Biochemist: The target is a DUF2017 domain-containing protein from Verrucomicrobiae: MKARRLDDGGMSVILDQREWRIFSALLAQYASGLDRPPPPSHSSKDPLIEESNTWLREMQATHRQNLVKRAATWLETGSSSSTEDSSQKMLRLSGHDVEWMLQVFNDLRVSHWMLLGCPNEVDLKGEKWTEAQLPSVWSMGLCGMFQSLLLQALNGSGKPGDPSGDELTP

The binder is a nanobody, numbered sequentially along its chain, and it starts as: QVQLQESGGGLVQPGGSLRLSCAASGDADNILVLGWYRQSPGKQRELVATIMYDDEKSHVYSVKGRFTISRENAKNAWYLQMNSLKPEDTGVYYCHAFTLTGEQSWGQGTQVTVSS

Where is the site?

Structural biologist: It mainly covers two helical stretches of the target, Arg18 to Gln29 and Glu131 to Leu142, and the loop from Leu124 to Glu127. All structures and binding effects here are computed, not measured. The starting nanobody has no reliable pose, and it serves as our template until a variant outperforms it.

Biochemist: True or false: mutating the binder's leucine 32 to phenylalanine in CDR1 and leucine 100 to phenylalanine in CDR3 would cost it some binding.

Structural biologist: True, it is predicted to lose binding. Both mutations replace a flexible aliphatic chain with a rigid ring, but neither design docks convincingly, so contacts cannot tell us why.

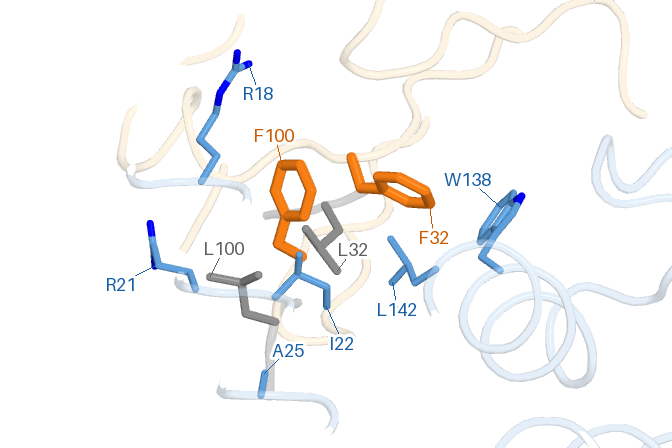
Leucines 32 and 100 to phenylalanine near target Arg18, Ile22 and Trp138, with old side chains gray, new ones orange and target residues blue. Dashes in these pictures mark polar contacts in a single prediction; the text follows the consensus of the predictions, so the two can differ.

Biochemist: Would valine 33 to leucine in CDR1, with phenylalanine 98 to tryptophan in CDR3, bind weaker or stronger?

Structural biologist: Weaker, the prediction says. Both side chains grow, and there is still no dependable pose to explain the loss.

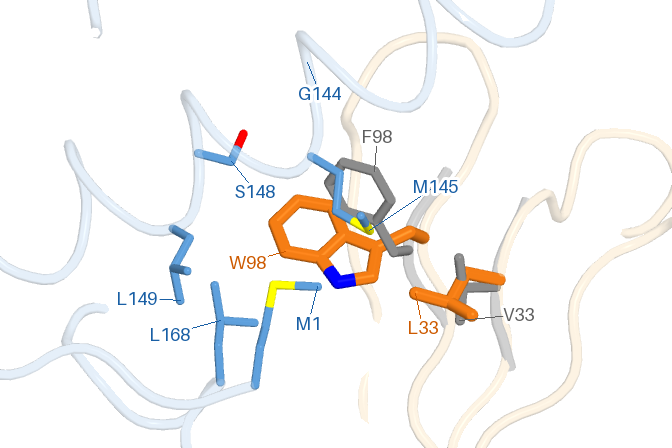
Valine 33 to leucine and phenylalanine 98 to tryptophan near target Met145 and Leu149, with the old binder laid onto the new pose.

Biochemist: How would the binder fare with serine 58 to proline in CDR2, plus leucine 100 to phenylalanine?

Structural biologist: Likely worse than the template. Proline restricts the backbone, and Phe100 appears in another losing pair, but with the pose unresolved I can blame neither. The starting sequence stays.

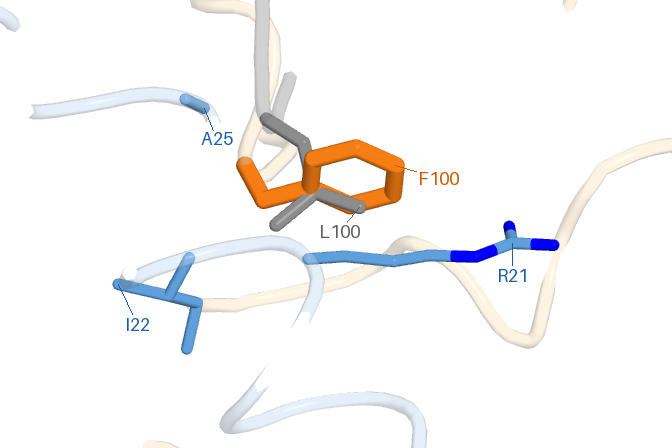
Leucine 100 to phenylalanine beside target Arg21, Ile22 and Ala25.

Biochemist: Could asparagine 30 to serine in CDR1, with glycine 102 to leucine in CDR3, give a tighter hold?

Structural biologist: Yes, a tighter hold is predicted, and a credible pose emerges. Binder Leu102 lies against target Ala25, Leu26 and Gln29, offering a nonpolar side chain where glycine had none. Ser30 only grazes target Arg21. Leucine looks the likelier contributor, though the mutations are not separated. Both enter the template.

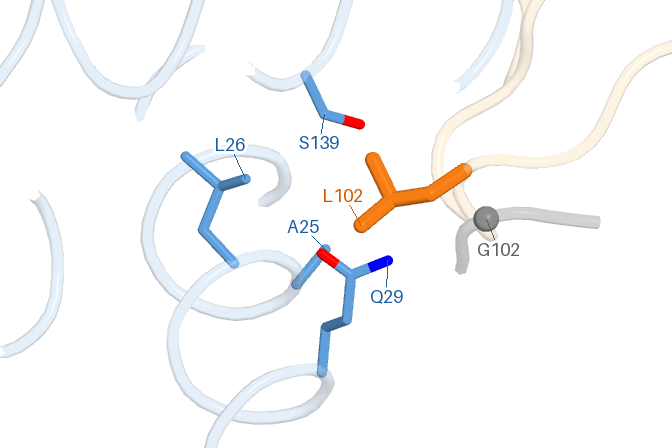
Glycine 102 to leucine beside target Ala25, Leu26 and Gln29.

Biochemist: True or false: tyrosine 53 to valine in CDR2, with phenylalanine 98 to glutamine, would cost binding.

Structural biologist: True, and the predicted loss is large. In the template, Tyr53 rests on target Arg18, Glu19 and Ile22, and Phe98 on target Pro135 and Trp138. The variant has no trustworthy pose, perhaps because it gives up an aromatic face on each helical stretch.

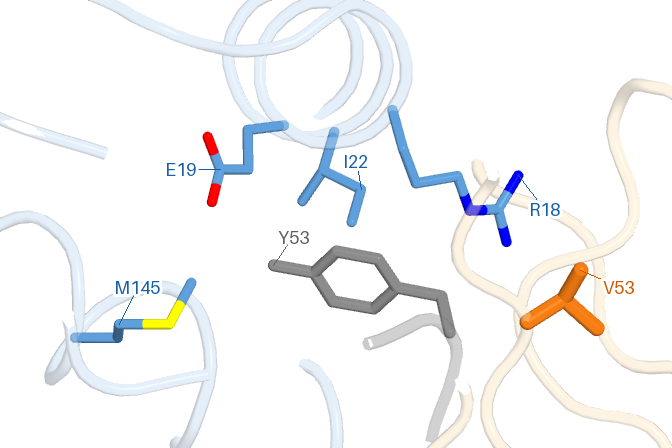
Tyrosine 53 to valine near target Arg18, Glu19 and Ile22.

Biochemist: Would glutamate 56 to glutamine, in CDR2, bind weaker or stronger?

Structural biologist: Probably neither; the two are modelled as roughly equal. Glu56 forms a salt bridge with target Lys125, while neutral Gln56 merely brushes target Thr169. The bridge seems dispensable, perhaps because water competes for those charges. The template is unchanged.

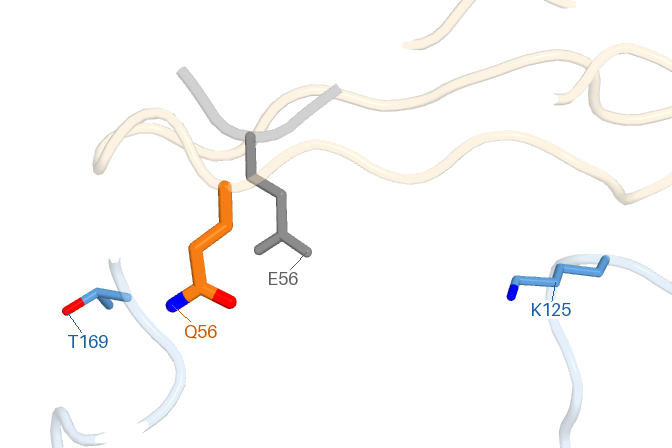
Glutamate 56 to glutamine with target Lys125 and Thr169.

Biochemist: Were the binder to carry leucine 32 to methionine and serine 58 to alanine, how would it fare?

Structural biologist: Likely worse, and its placement becomes uncertain. Template Leu32 sits against target Ile22, whereas Ser58 hardly reaches target Lys125. Branched leucine may fit there better than the more flexible methionine, but the alanine could also contribute.

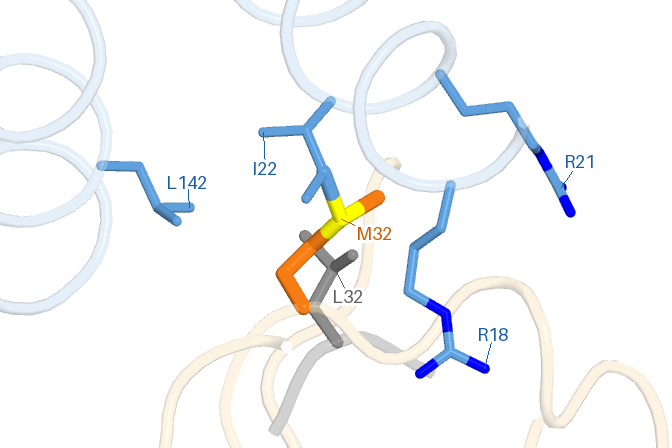
Leucine 32 to methionine near target Arg18, Arg21, Ile22 and Leu142.

Biochemist: Could valine 33 to glycine, with tyrosine 53 to tryptophan, tighten the hold?

Structural biologist: No, a far looser hold is expected, with no settled pose. Glycine removes the side chain that meets target Trp138, and tryptophan needs more room than tyrosine beside target Arg18, Glu19 and Ile22. Either could be responsible.

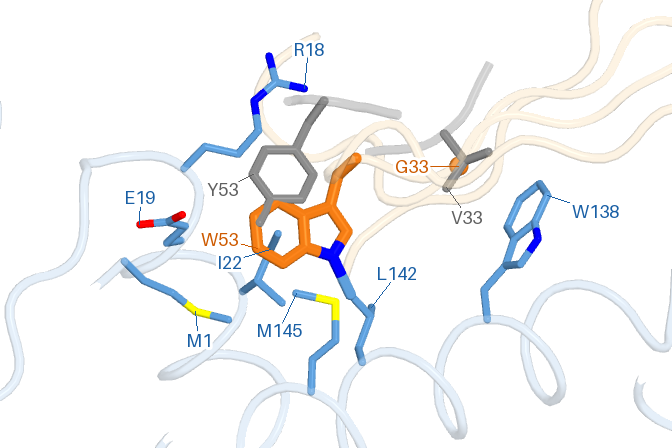
Valine 33 to glycine and tyrosine 53 to tryptophan near target Glu19, Ile22 and Trp138.

Biochemist: True or false: tyrosine 53 to leucine, with leucine 100 to tryptophan, would cost binding.

Structural biologist: True, a great deal of predicted binding goes, along with a definite pose. Position 53 loses its ring and hydroxyl, while a bulky indole replaces the leucine lying against target Arg21 and Ile22. Crowding at 100 would fit the phenylalanine variants too, though each carries a second mutation.

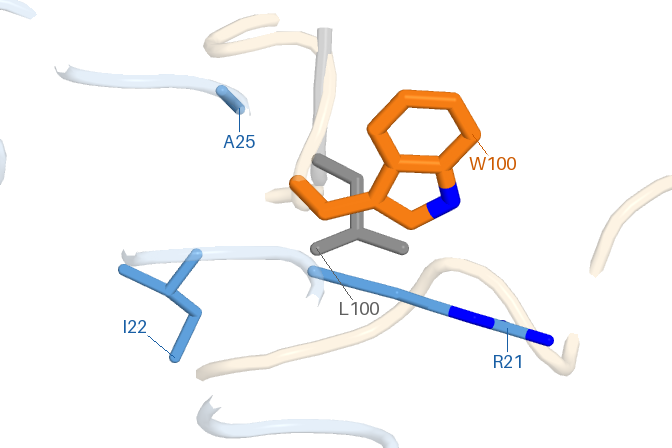
Leucine 100 to tryptophan beside target Arg21, Ile22 and Ala25.

Biochemist: Would valine 33 to glycine alone bind weaker or stronger?

Structural biologist: Much weaker, most likely, and the model can no longer place the binder reliably. Losing valine's packing on target Trp138, perhaps with added backbone flexibility, appears sufficient for a large loss. The earlier pairing therefore says little about tryptophan at 53.

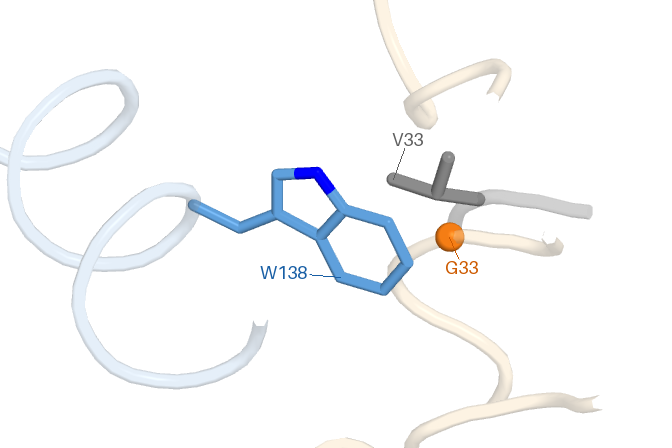
Valine 33 to glycine beside target Trp138.

Biochemist: How would the binder fare with serine 58 to glutamate?

Structural biologist: Likely on par with the template. Glu58 lies along target Lys125, which serine scarcely reaches, but forms no salt bridge. Binder Tyr53 also picks up target Met145. These added contacts bring no evident benefit, so Ser58 stays.

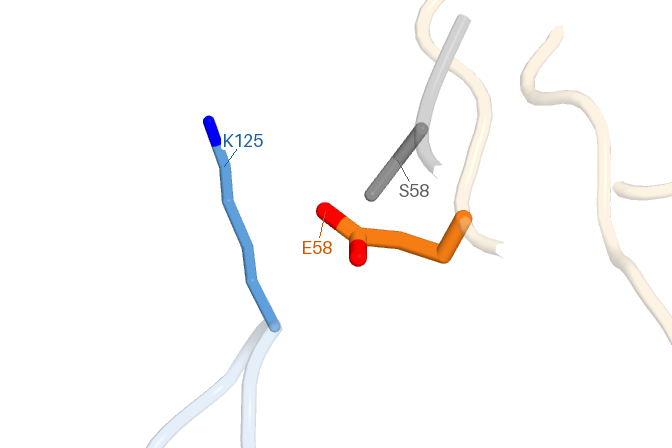
Serine 58 to glutamate beside target Lys125.

Biochemist: Could leucine 32 to glutamine, with valine 33 to tryptophan, give a tighter hold?

Structural biologist: No, the computed hold is far looser and the pose is in doubt. A polar amide replaces the leucine on target Ile22, and a large ring replaces the compact valine on target Trp138. Either could spoil the nonpolar fit.

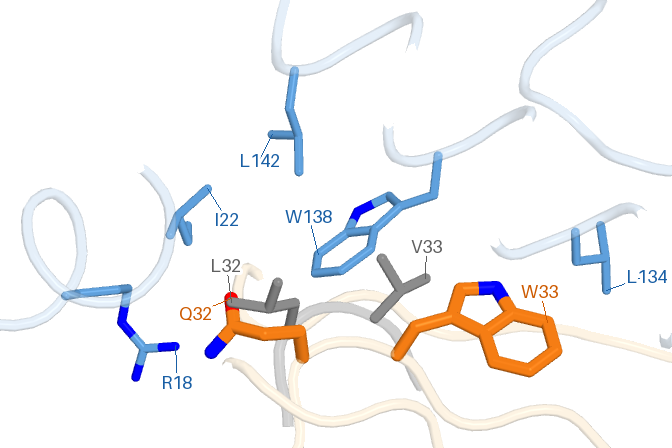
Leucine 32 to glutamine and valine 33 to tryptophan near target Ile22, Trp138 and Leu142.

Biochemist: True or false: isoleucine 31 to tyrosine in CDR1, with phenylalanine 98 to leucine, would cost binding.

Structural biologist: True, predicted binding falls, and no clear pose remains. Ile31 hydrogen bonds to target Arg18 through the backbone, which tyrosine could also do if the loop kept its shape. Leucine at 98 is still hydrophobic but lacks a flat face for target Pro135 and Trp138. That may matter, though the mutations' shares are unknown.

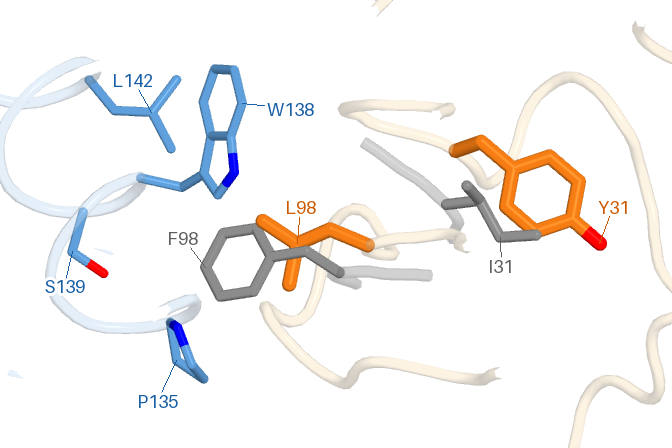
Isoleucine 31 to tyrosine and phenylalanine 98 to leucine with target Pro135, Trp138, Ser139 and Leu142.

Biochemist: Would glutamate 56 to asparagine, with leucine 100 to threonine, bind weaker or stronger?

Structural biologist: Much stronger, the model suggests. Asn56 gives up the salt bridge to target Lys125 and finds no lasting partner. Thr100 keeps leucine's contact with target Arg21 but loses Ile22. Those contacts do not explain the gain. A smaller residue at 100 may let CDR3 sit better, consistent with the bulky replacements there, but Asn56 may matter too. Both join the template.

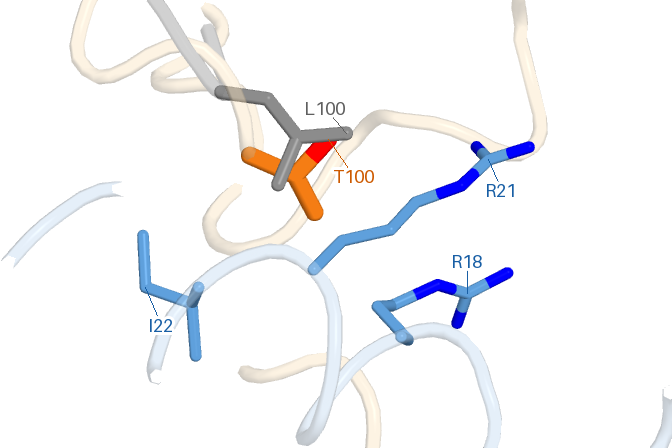
Leucine 100 to threonine beside target Arg18, Arg21 and Ile22.

Biochemist: Were the binder to carry aspartate 29 to tryptophan in CDR1 and valine 33 to tryptophan, how would it fare?

Structural biologist: Likely far worse than the template. Trp29 keeps the backbone hydrogen bond to target Arg18 and spreads over Gln17, Arg18 and Arg21, while Trp33 adds target Leu142 to the Trp138 contact. Elsewhere, binder Tyr53 loses its hydrogen bond to target Glu19, and binder Trp106 leaves target Leu134. The rings may gain local contact at the expense of the overall fit, and removing an acid near two arginines may also hurt.

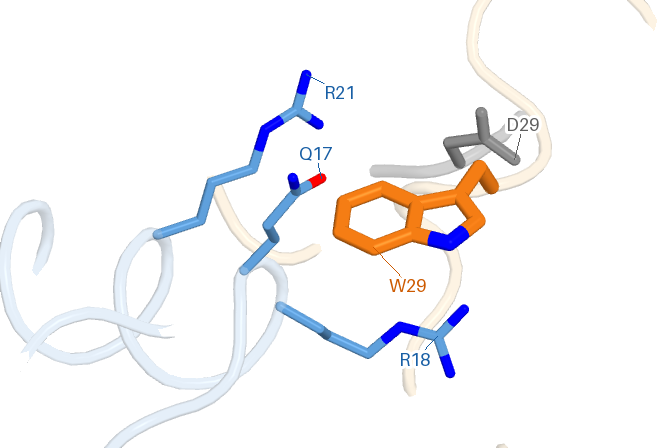
Aspartate 29 to tryptophan beside target Gln17, Arg18 and Arg21.

Biochemist: Could aspartate 54 to phenylalanine, in CDR2, tighten the hold?

Structural biologist: Yes, a tighter hold is predicted. Asp54 has no consistent partner, whereas Phe54 nestles against target Leu142 and Leu168, plausibly burying nonpolar surface that suits a carboxylate poorly. The pose also shifts. Binder Ile31 gains a backbone hydrogen bond to target Arg18, and binder Tyr61 meets target Lys125 and hydrogen bonds to Glu127. Binder Tyr37 leaves target Leu134, and Tyr53 loses its packing on target Arg18 and its bond to Glu19. The gain may reflect this whole rearrangement. Phe54 is kept.

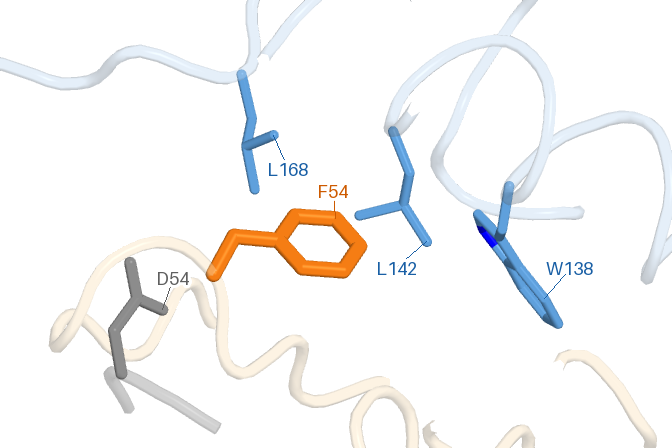
Aspartate 54 to phenylalanine near target Trp138, Leu142 and Leu168, with the old binder laid onto the new pose.

Biochemist: Which design is best overall?

Structural biologist: That one, carrying Ser30, Phe54, Asn56, Thr100 and Leu102. It has a confidently modelled interface and is predicted to bind far better than the start: QVQLQESGGGLVQPGGSLRLSCAASGDADSILVLGWYRQSPGKQRELVATIMYFDNKSHVYSVKGRFTISRENAKNAWYLQMNSLKPEDTGVYYCHAFTTTLEQSWGQGTQVTVSS

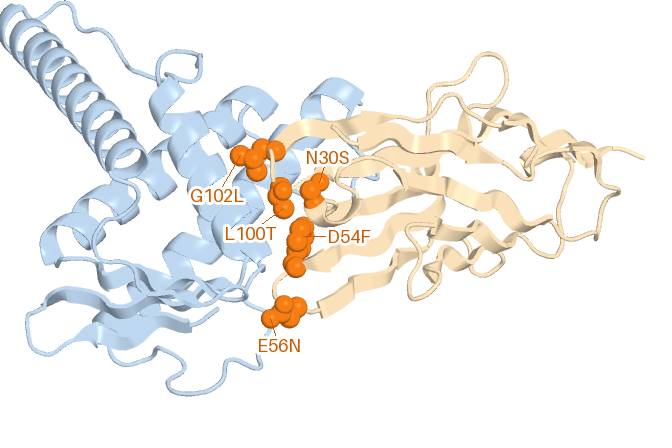
The whole final complex, target pale blue and binder pale orange, with side chains that differ from the start as orange spheres.

Biochemist: So what does this target want from a binder?

Structural biologist: The predictions favor well-sized, mostly nonpolar side chains across both helical stretches. On one, binder Leu32 meets target Ile22, small Thr100 meets Arg21 and, in the final pose, Ile22, and Leu102 covers Ala25, Leu26 and Gln29. On the other, binder Val33, His96 and aromatic Phe98 gather around target Trp138, while Phe54 reaches Leu142 and Leu168. Single mutations support Val33 and Phe54; the other preferences rest on pairs or contacts.

Polar contacts complete the interface. Binder Asp27 forms a salt bridge with target Arg21, and positions 29 and 31 make backbone hydrogen bonds to target Arg18. In the framework, Arg45 pairs with target Glu131 and Tyr61 bonds to target Glu127. Binder Asp55 bonds to the backbone of target Met1, though it sits near the like charge of Glu19.

The predictions argue against removing or enlarging the valine at 33 and, more tentatively, against large rings at 100 or replacing Leu32, Tyr53 or Phe98. They show no benefit from an acid at 56 or 58 facing target Lys125, and they favor a good overall fit over simply adding contacts.